Scientist: The target is the C-terminal domain of a Bacillus TetR family transcriptional regulator.

Target sequence: MLNDFWNDSFLTGIKKTAAADTDRSVPLDIQRRFVISAFAGTAAWWLENGMPYPPELMAESMIKIIQKN

Starting minibinder: SDEKELKKLLKEIKKIKKSKAFKQLAVIIDAFIKNYIDYAKKGEPKKRKIAIKLLKKFKKNIKKIDSPFDYIKKFEKFALDFDNYILNN

Modelled complex:
Amino acid sequence: MLNDFWNDSFLTGIKKTAAADTDRSVPLDIQRRFVISAFAGTAAWWLENGMPYPPELMAESMIKIIQKN
Amino acid sequence: SDEKELKKLLKEIKKIKKSKAFKQLAVIIDAFIKNYIDYAKKGEPKKRKIAIKLLKKFKKNIKKIDSPFDYIKKFEKFALDFDNYILNN
């Protein structure tokens, strides 16, 4: 379930978003690096605060944020 | 085959368990690793060989650490290397 959810979203979702929004062409490499850095910072925050949400909810939340943008 | 090696590496990485915090973080990171592996399996053979090298390095690095913060750092490095050597080419 978690794997299927990530399989089409993380790397592919970034590419789909960039393609769909050609008027605001953001280089794909910038987008991927932004997402990697956001993950690292959000996961560090989560650890620092005692893991207040289950890891599945953390993963799903980050995917939803990436896909909305 | 490279596809078989990639599947084997995913299983080996999933078996590396330390503390409770590390284990819970691993749920998230293992999903990312699976995504990278699926991408590499569909790509060029040269890129699959590079992915295997990066995964072996990641596996070795996380076996040595006890801190979940260091786990995040090692994953971030792996992801950036994957981007530089596989996704940008």

Where does it sit?

Colleague: Binder helices 2 and 4 cover a mostly helical, hydrophobic surface including the target's I36, F39, W46 and L47, with R32 and R33 at one edge. All structures and binding effects here are computed, not measured, and may be mistaken.

Scientist: Is D30L+N35Y likely to hurt the interaction?

Colleague: No, it is predicted to help. Binder Y35 keeps asparagine's hydrogen bonds to the backbone of target W6 and N7, and trades L11 for F10 and I63, hydrophobic partners suited to a ring. Position 30 has no steady contact either way, though the edits aren't separated. This becomes the parent.

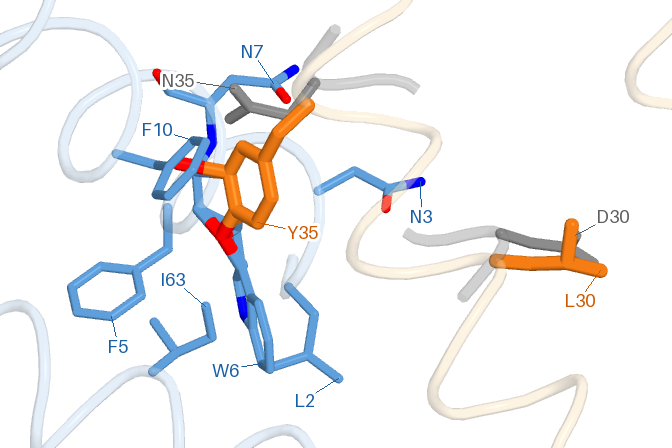
N35Y+D30L near target W6, N7, F10 and I63, with old side chains gray, new ones orange and target residues blue. In every panel, a dashed line is a polar contact in that particular model; some don't hold up in repeat predictions, and the text doesn't count them.

Scientist: Would Y35N+F69L lose grip?

Colleague: Yes, its predicted grip loosens sharply. Binder N35 touches only target W6, without the hydrogen bonds. Binder F69 spans target A44, L47 and E48, whereas leucine reaches only A44. Either loss could matter.

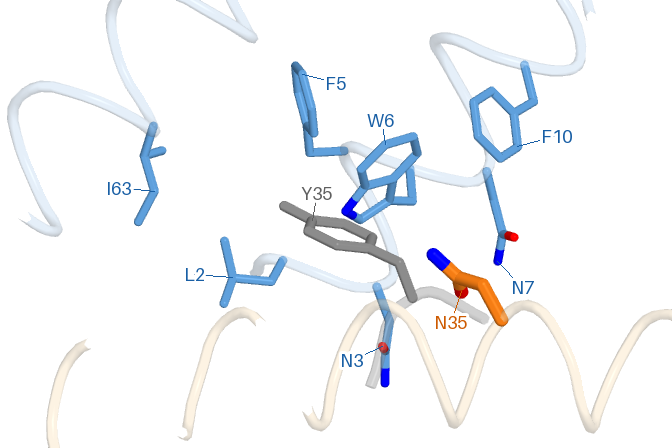
Y35N near target W6, N7, F10 and I63.

Scientist: Is Y39I+F69D stronger or weaker?

Colleague: Much weaker, by prediction. Binder Y39 rests on target L11, which isoleucine doesn't hold. At binder 69, a small, charged aspartate merely grazes target L47 and probably suits that greasy patch poorly.

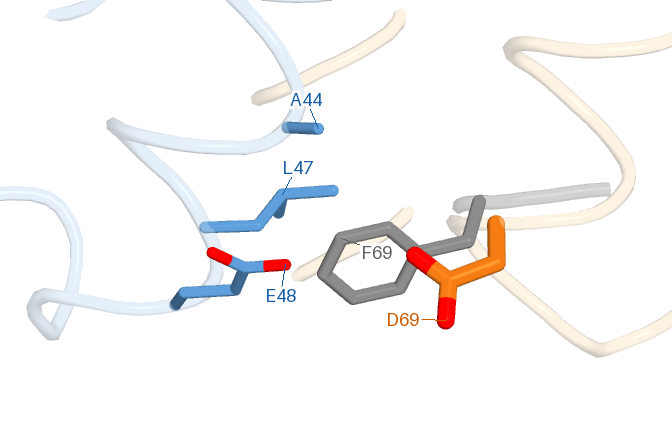
F69D with target A44, L47 and E48.

Scientist: Is I29A+F69Y+E76N likely to be stickier?

Colleague: No, it is expected to be far less sticky. Binder Y69 keeps the ring's contacts, but the shorter A29 and N76 almost lose target F39 and I36, respectively. That thinner packing may outweigh a new contact between binder Y35 and target L11.

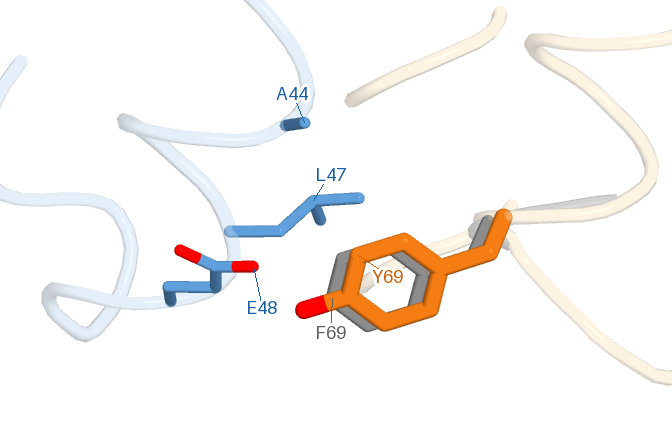
F69Y with target A44, L47 and E48.

Scientist: Does Y35F+I72F+N88Q harm binding?

Colleague: Yes, severely in the prediction, which finds no reliable placement. Binder 35 loses its hydroxyl, and 88 lengthens a side chain hydrogen-bonded to target R32. A ring at binder 72 may crowd target A40, A43, A44 and L47, but no edit is isolated.

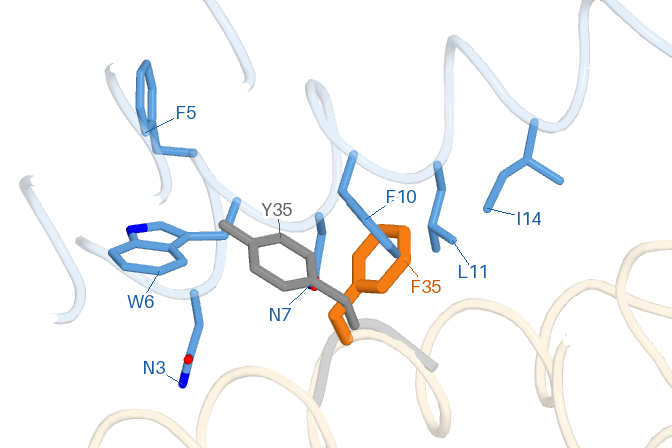
Y35F laid onto the parent's pose, near target W6, N7 and F10.

Scientist: Would A21V+I72E loosen the grip?

Colleague: Yes, the computed grip is far looser, with no convincing pose. Binder 21 adds bulk against target M51, while 72 brings a charge to the nonpolar patch around target A43 and L47. Burying glutamate there would plausibly be costly.

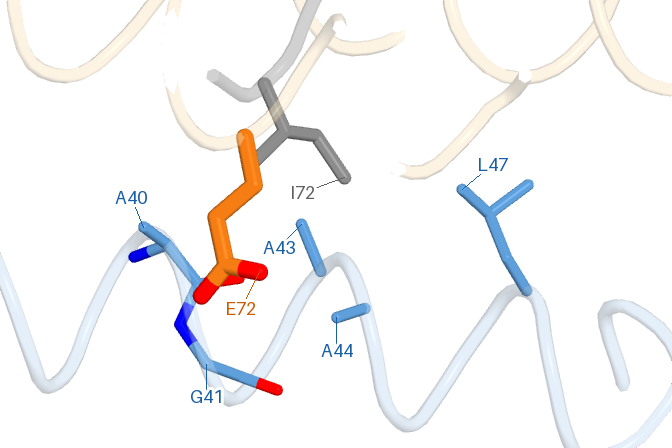
I72E near target A40, A43, A44 and L47.

Scientist: Would you call L25H+F32W+F69M stronger or weaker?

Colleague: Predicted to be far weaker, without a settled pose. In the parent, binder L25 meets target W46, and binder F32 sits among target W6, F39, I63 and I66. Polar histidine, bulkier tryptophan or the loss of binder F69's ring could each spoil the fit.

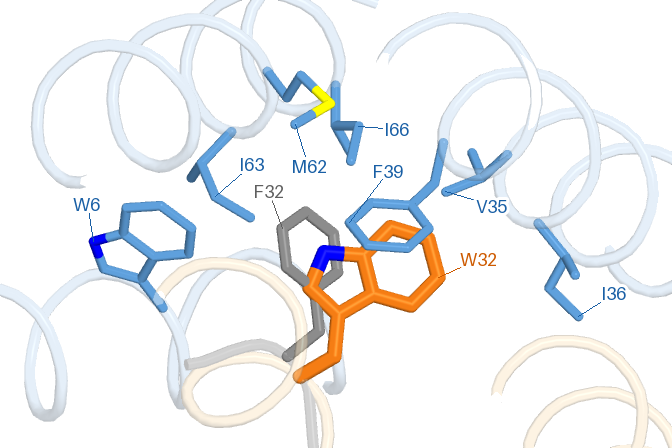
F32W laid onto the parent's pose, near target W6, F39, I63 and I66.

Scientist: Does N84G make it stickier?

Colleague: No, predicted binding is about unchanged. Binder N84 hydrogen-bonds to target R33 and glycine makes no steady contact, so that bond seems dispensable. The parent stays.

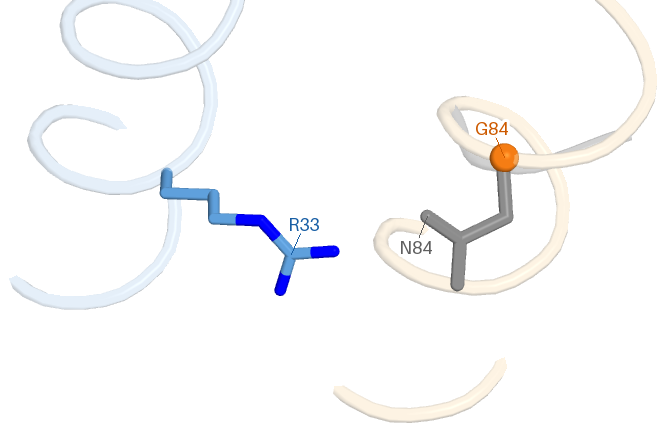
N84G with target R33.

Scientist: Is A31T likely to hurt?

Colleague: No, it is expected to help. Binder A31 only brushes target A59, while threonine packs against it, apparently filling a small gap. This is the new parent.

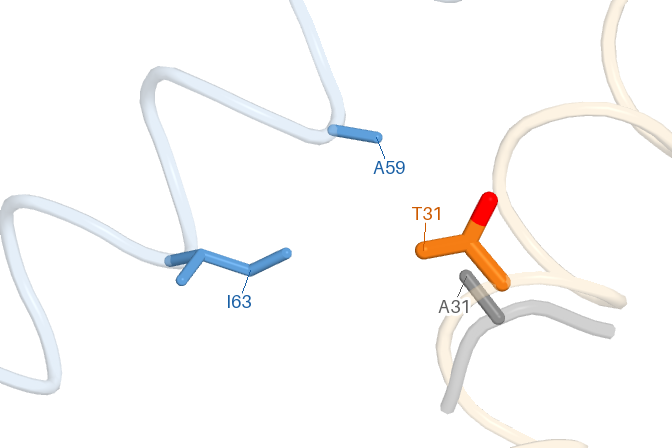
A31T with target A59 and I63.

Scientist: Would A40G+K42G+E76K lose grip?

Colleague: No, the modelled grip tightens, and the pose shifts. Binder K76 packs against target A40, which glutamate only skimmed. In the binder's loop, G40 lightly touches target A18, T22 and R32, while G42 gives up a salt bridge to target D4.

Elsewhere, binder K7 gains a salt bridge to target D8 and binder Q24 reaches target W46, though some contacts go, including binder D83's bridge to target R33. The glycines may let the loop resettle, but credit belongs to the set, which carries forward.

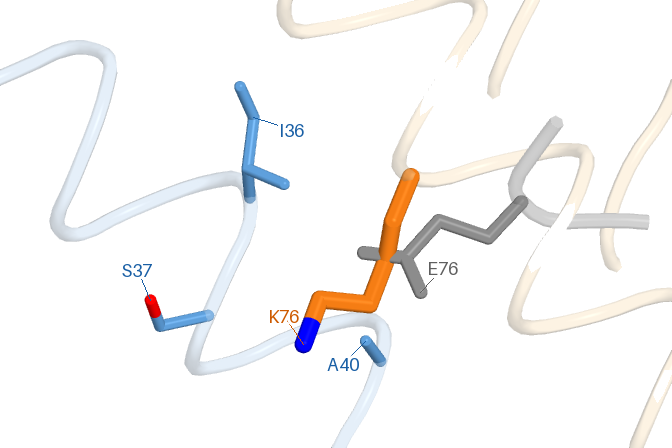
E76K with target I36, S37 and A40.

Scientist: Stronger or weaker with K7E+I16R?

Colleague: Much weaker in the prediction, with no dependable pose. Binder K7 pairs with target D8, which glutamate would be expected to repel. Binder I16 has no steady target contact, but replacing it might disturb the fold.

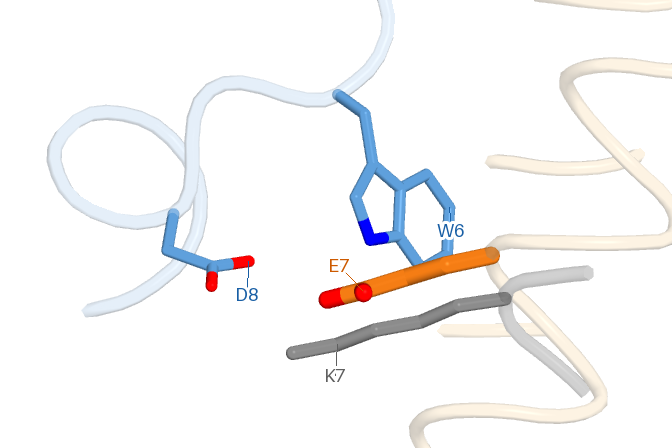
K7E laid onto the parent's pose, with target W6 and D8.

Scientist: Is Q24A+Y35F+L80V any stickier?

Colleague: No, it is predicted to be far less sticky and can't be placed confidently. Each edit trims a contacting binder residue: Q24 on target W46 and P55, L80 on target R33 and I36, and Y35, now on target I14, I63, I66 and Q67. Their shares are unclear.

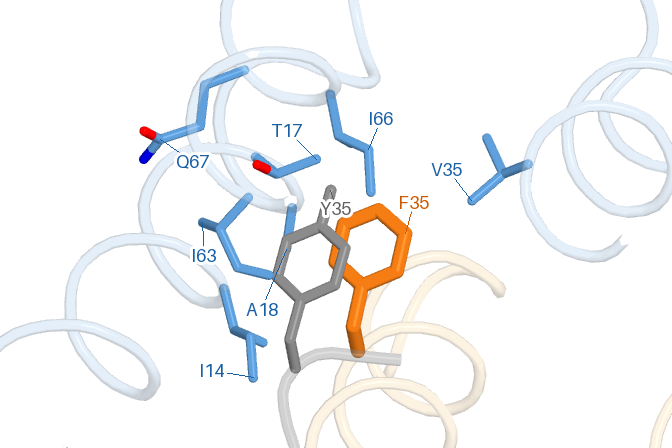
Y35F near target I14, I63, I66 and Q67.

Scientist: Is K7E+K41A+K76E likely to hurt?

Colleague: Yes, it is predicted to weaken binding. Binder K7 and K41 lose their salt bridges to target D8 and D23, and binder Y36 loses a hydrogen bond to target R32. Binder 76 packs on target A40 either way, so the lost polar contacts seem the likelier cause.

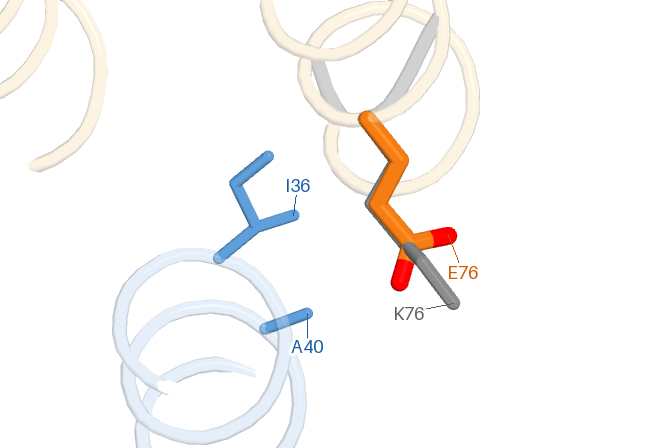
K76E with target I36 and A40.

Scientist: Would L10E lose grip?

Colleague: Yes, its predicted grip loosens greatly. Binder L10 lies against target W6, but glutamate makes no steady contact. The pose shifts, and although binder F75 picks up target W6, binder K7 and L25 lose target D8 and W46. Leucine's nonpolar surface apparently helps seat helix 1.

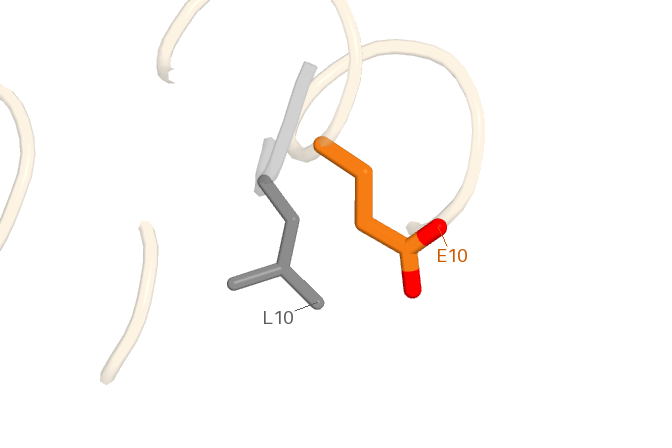
L10E, with the old binder laid onto the new pose and no target residue close enough to draw.

Scientist: Is K74A stronger or weaker?

Colleague: Far weaker, as computed. Neither side chain at binder 74 steadily touches the target, so local contacts don't explain it. Despite some new packing elsewhere, binder K7 loses target D8, and binder Y36 and Y39 lose hydrogen bonds to target R32, suggesting an indirect effect.

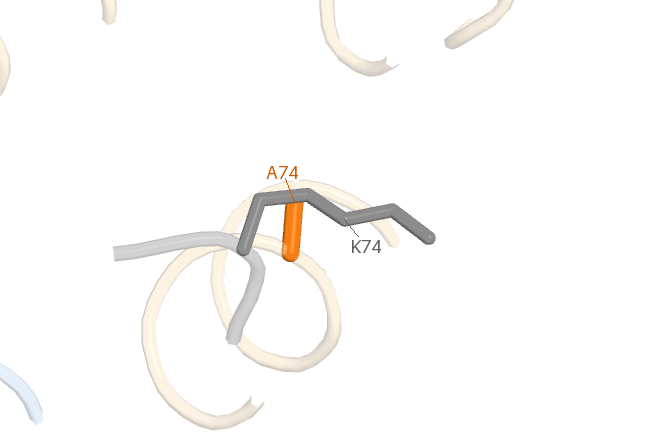
K74A, with the old binder laid onto the new pose and no target residue close enough to draw.

Scientist: Would L10E+A79L be stickier?

Colleague: No, it is modelled as much less sticky, with no trustworthy pose. It repeats the costly swap beside target W6 and enlarges binder A79, which rests on target I36. This pair can't reveal the second edit's own effect.

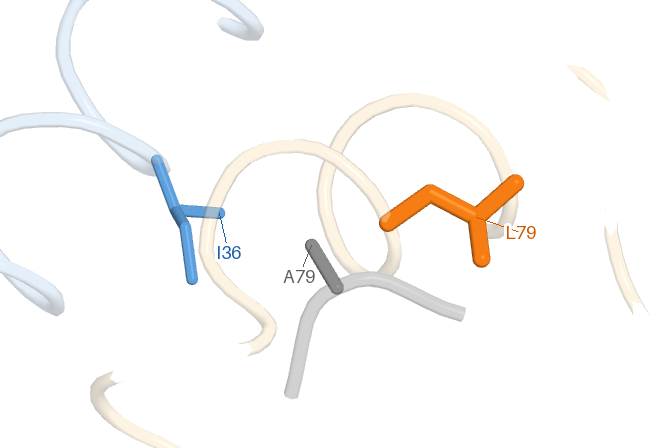
A79L laid onto the parent's pose, with target I36.

Scientist: Does Y39K hurt the interaction?

Colleague: Yes, predicted binding drops steeply and the placement becomes uncertain. In this parent, binder Y39 packs against target Q31, R32, V35 and I66, hydrogen-bonds to Q31 and has a backbone hydrogen bond with R32. Lysine lacks the ring's broad face and may be repelled by that arginine.

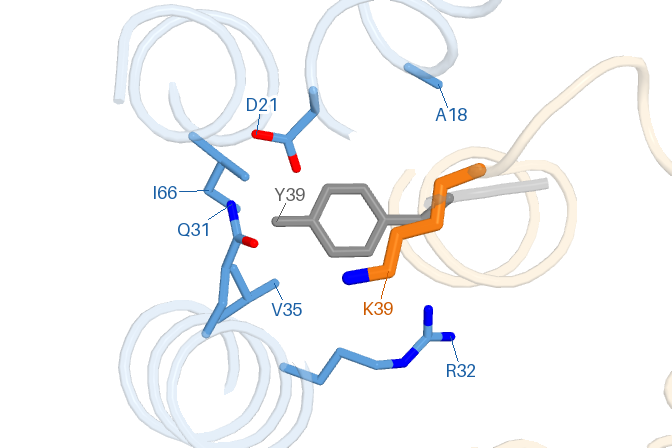
Y39K laid onto the parent's pose, near target Q31, R32, V35 and I66.

Scientist: Would A79L alone lose grip?

Colleague: Yes, the expected grip is far looser, and no clear pose emerges. Binder A79 already contacts target I36, so leucine probably has too little room.

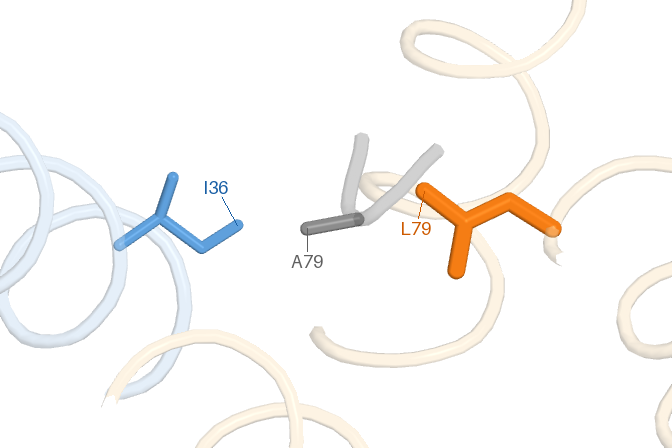
A79L laid onto the parent's pose, beside target I36.

Scientist: Which design is best overall?

Colleague: The one carrying D30L+A31T+N35Y+A40G+K42G+E76K. It is predicted to bind far better than the start, with a confidently modelled interface.

Final sequence: SDEKELKKLLKEIKKIKKSKAFKQLAVIILTFIKYYIDYGKGGEPKKRKIAIKLLKKFKKNIKKIDSPFDYIKKFKKFALDFDNYILNN

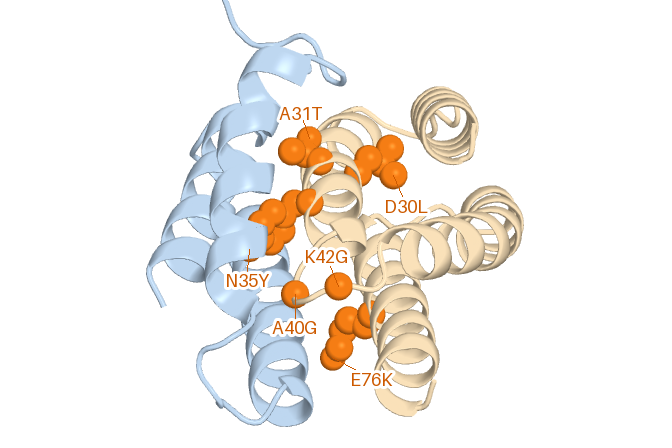
The final complex, target pale blue and binder pale orange, with side chains that differ from the start as orange spheres.

Scientist: What does this target want from a binder?

Colleague: The predictions favor closely fitted hydrophobic packing. Binder L25, I28, I29 and F32 cover the region around target F39 and W46, while binder F69 and I72 cover target A44 and its neighbors. Binder Y35 and Y39 extend that surface with rings that also offer polar hydroxyls. Single edits support leucine at binder 10, threonine at 31, tyrosine at 39 and a small alanine at 79; support for the others comes from contacts or combined edits.

Around the rim, they favor complementary charges: binder K7 and K41 opposite target D8 and D23, and binder D83 opposite target R32. They also favor keeping binder K74, though it has no steady contact. They disfavor bulk at binder 79, lysine at 39 and acid at 10, and, less certainly, acids at 7, 69 and 72.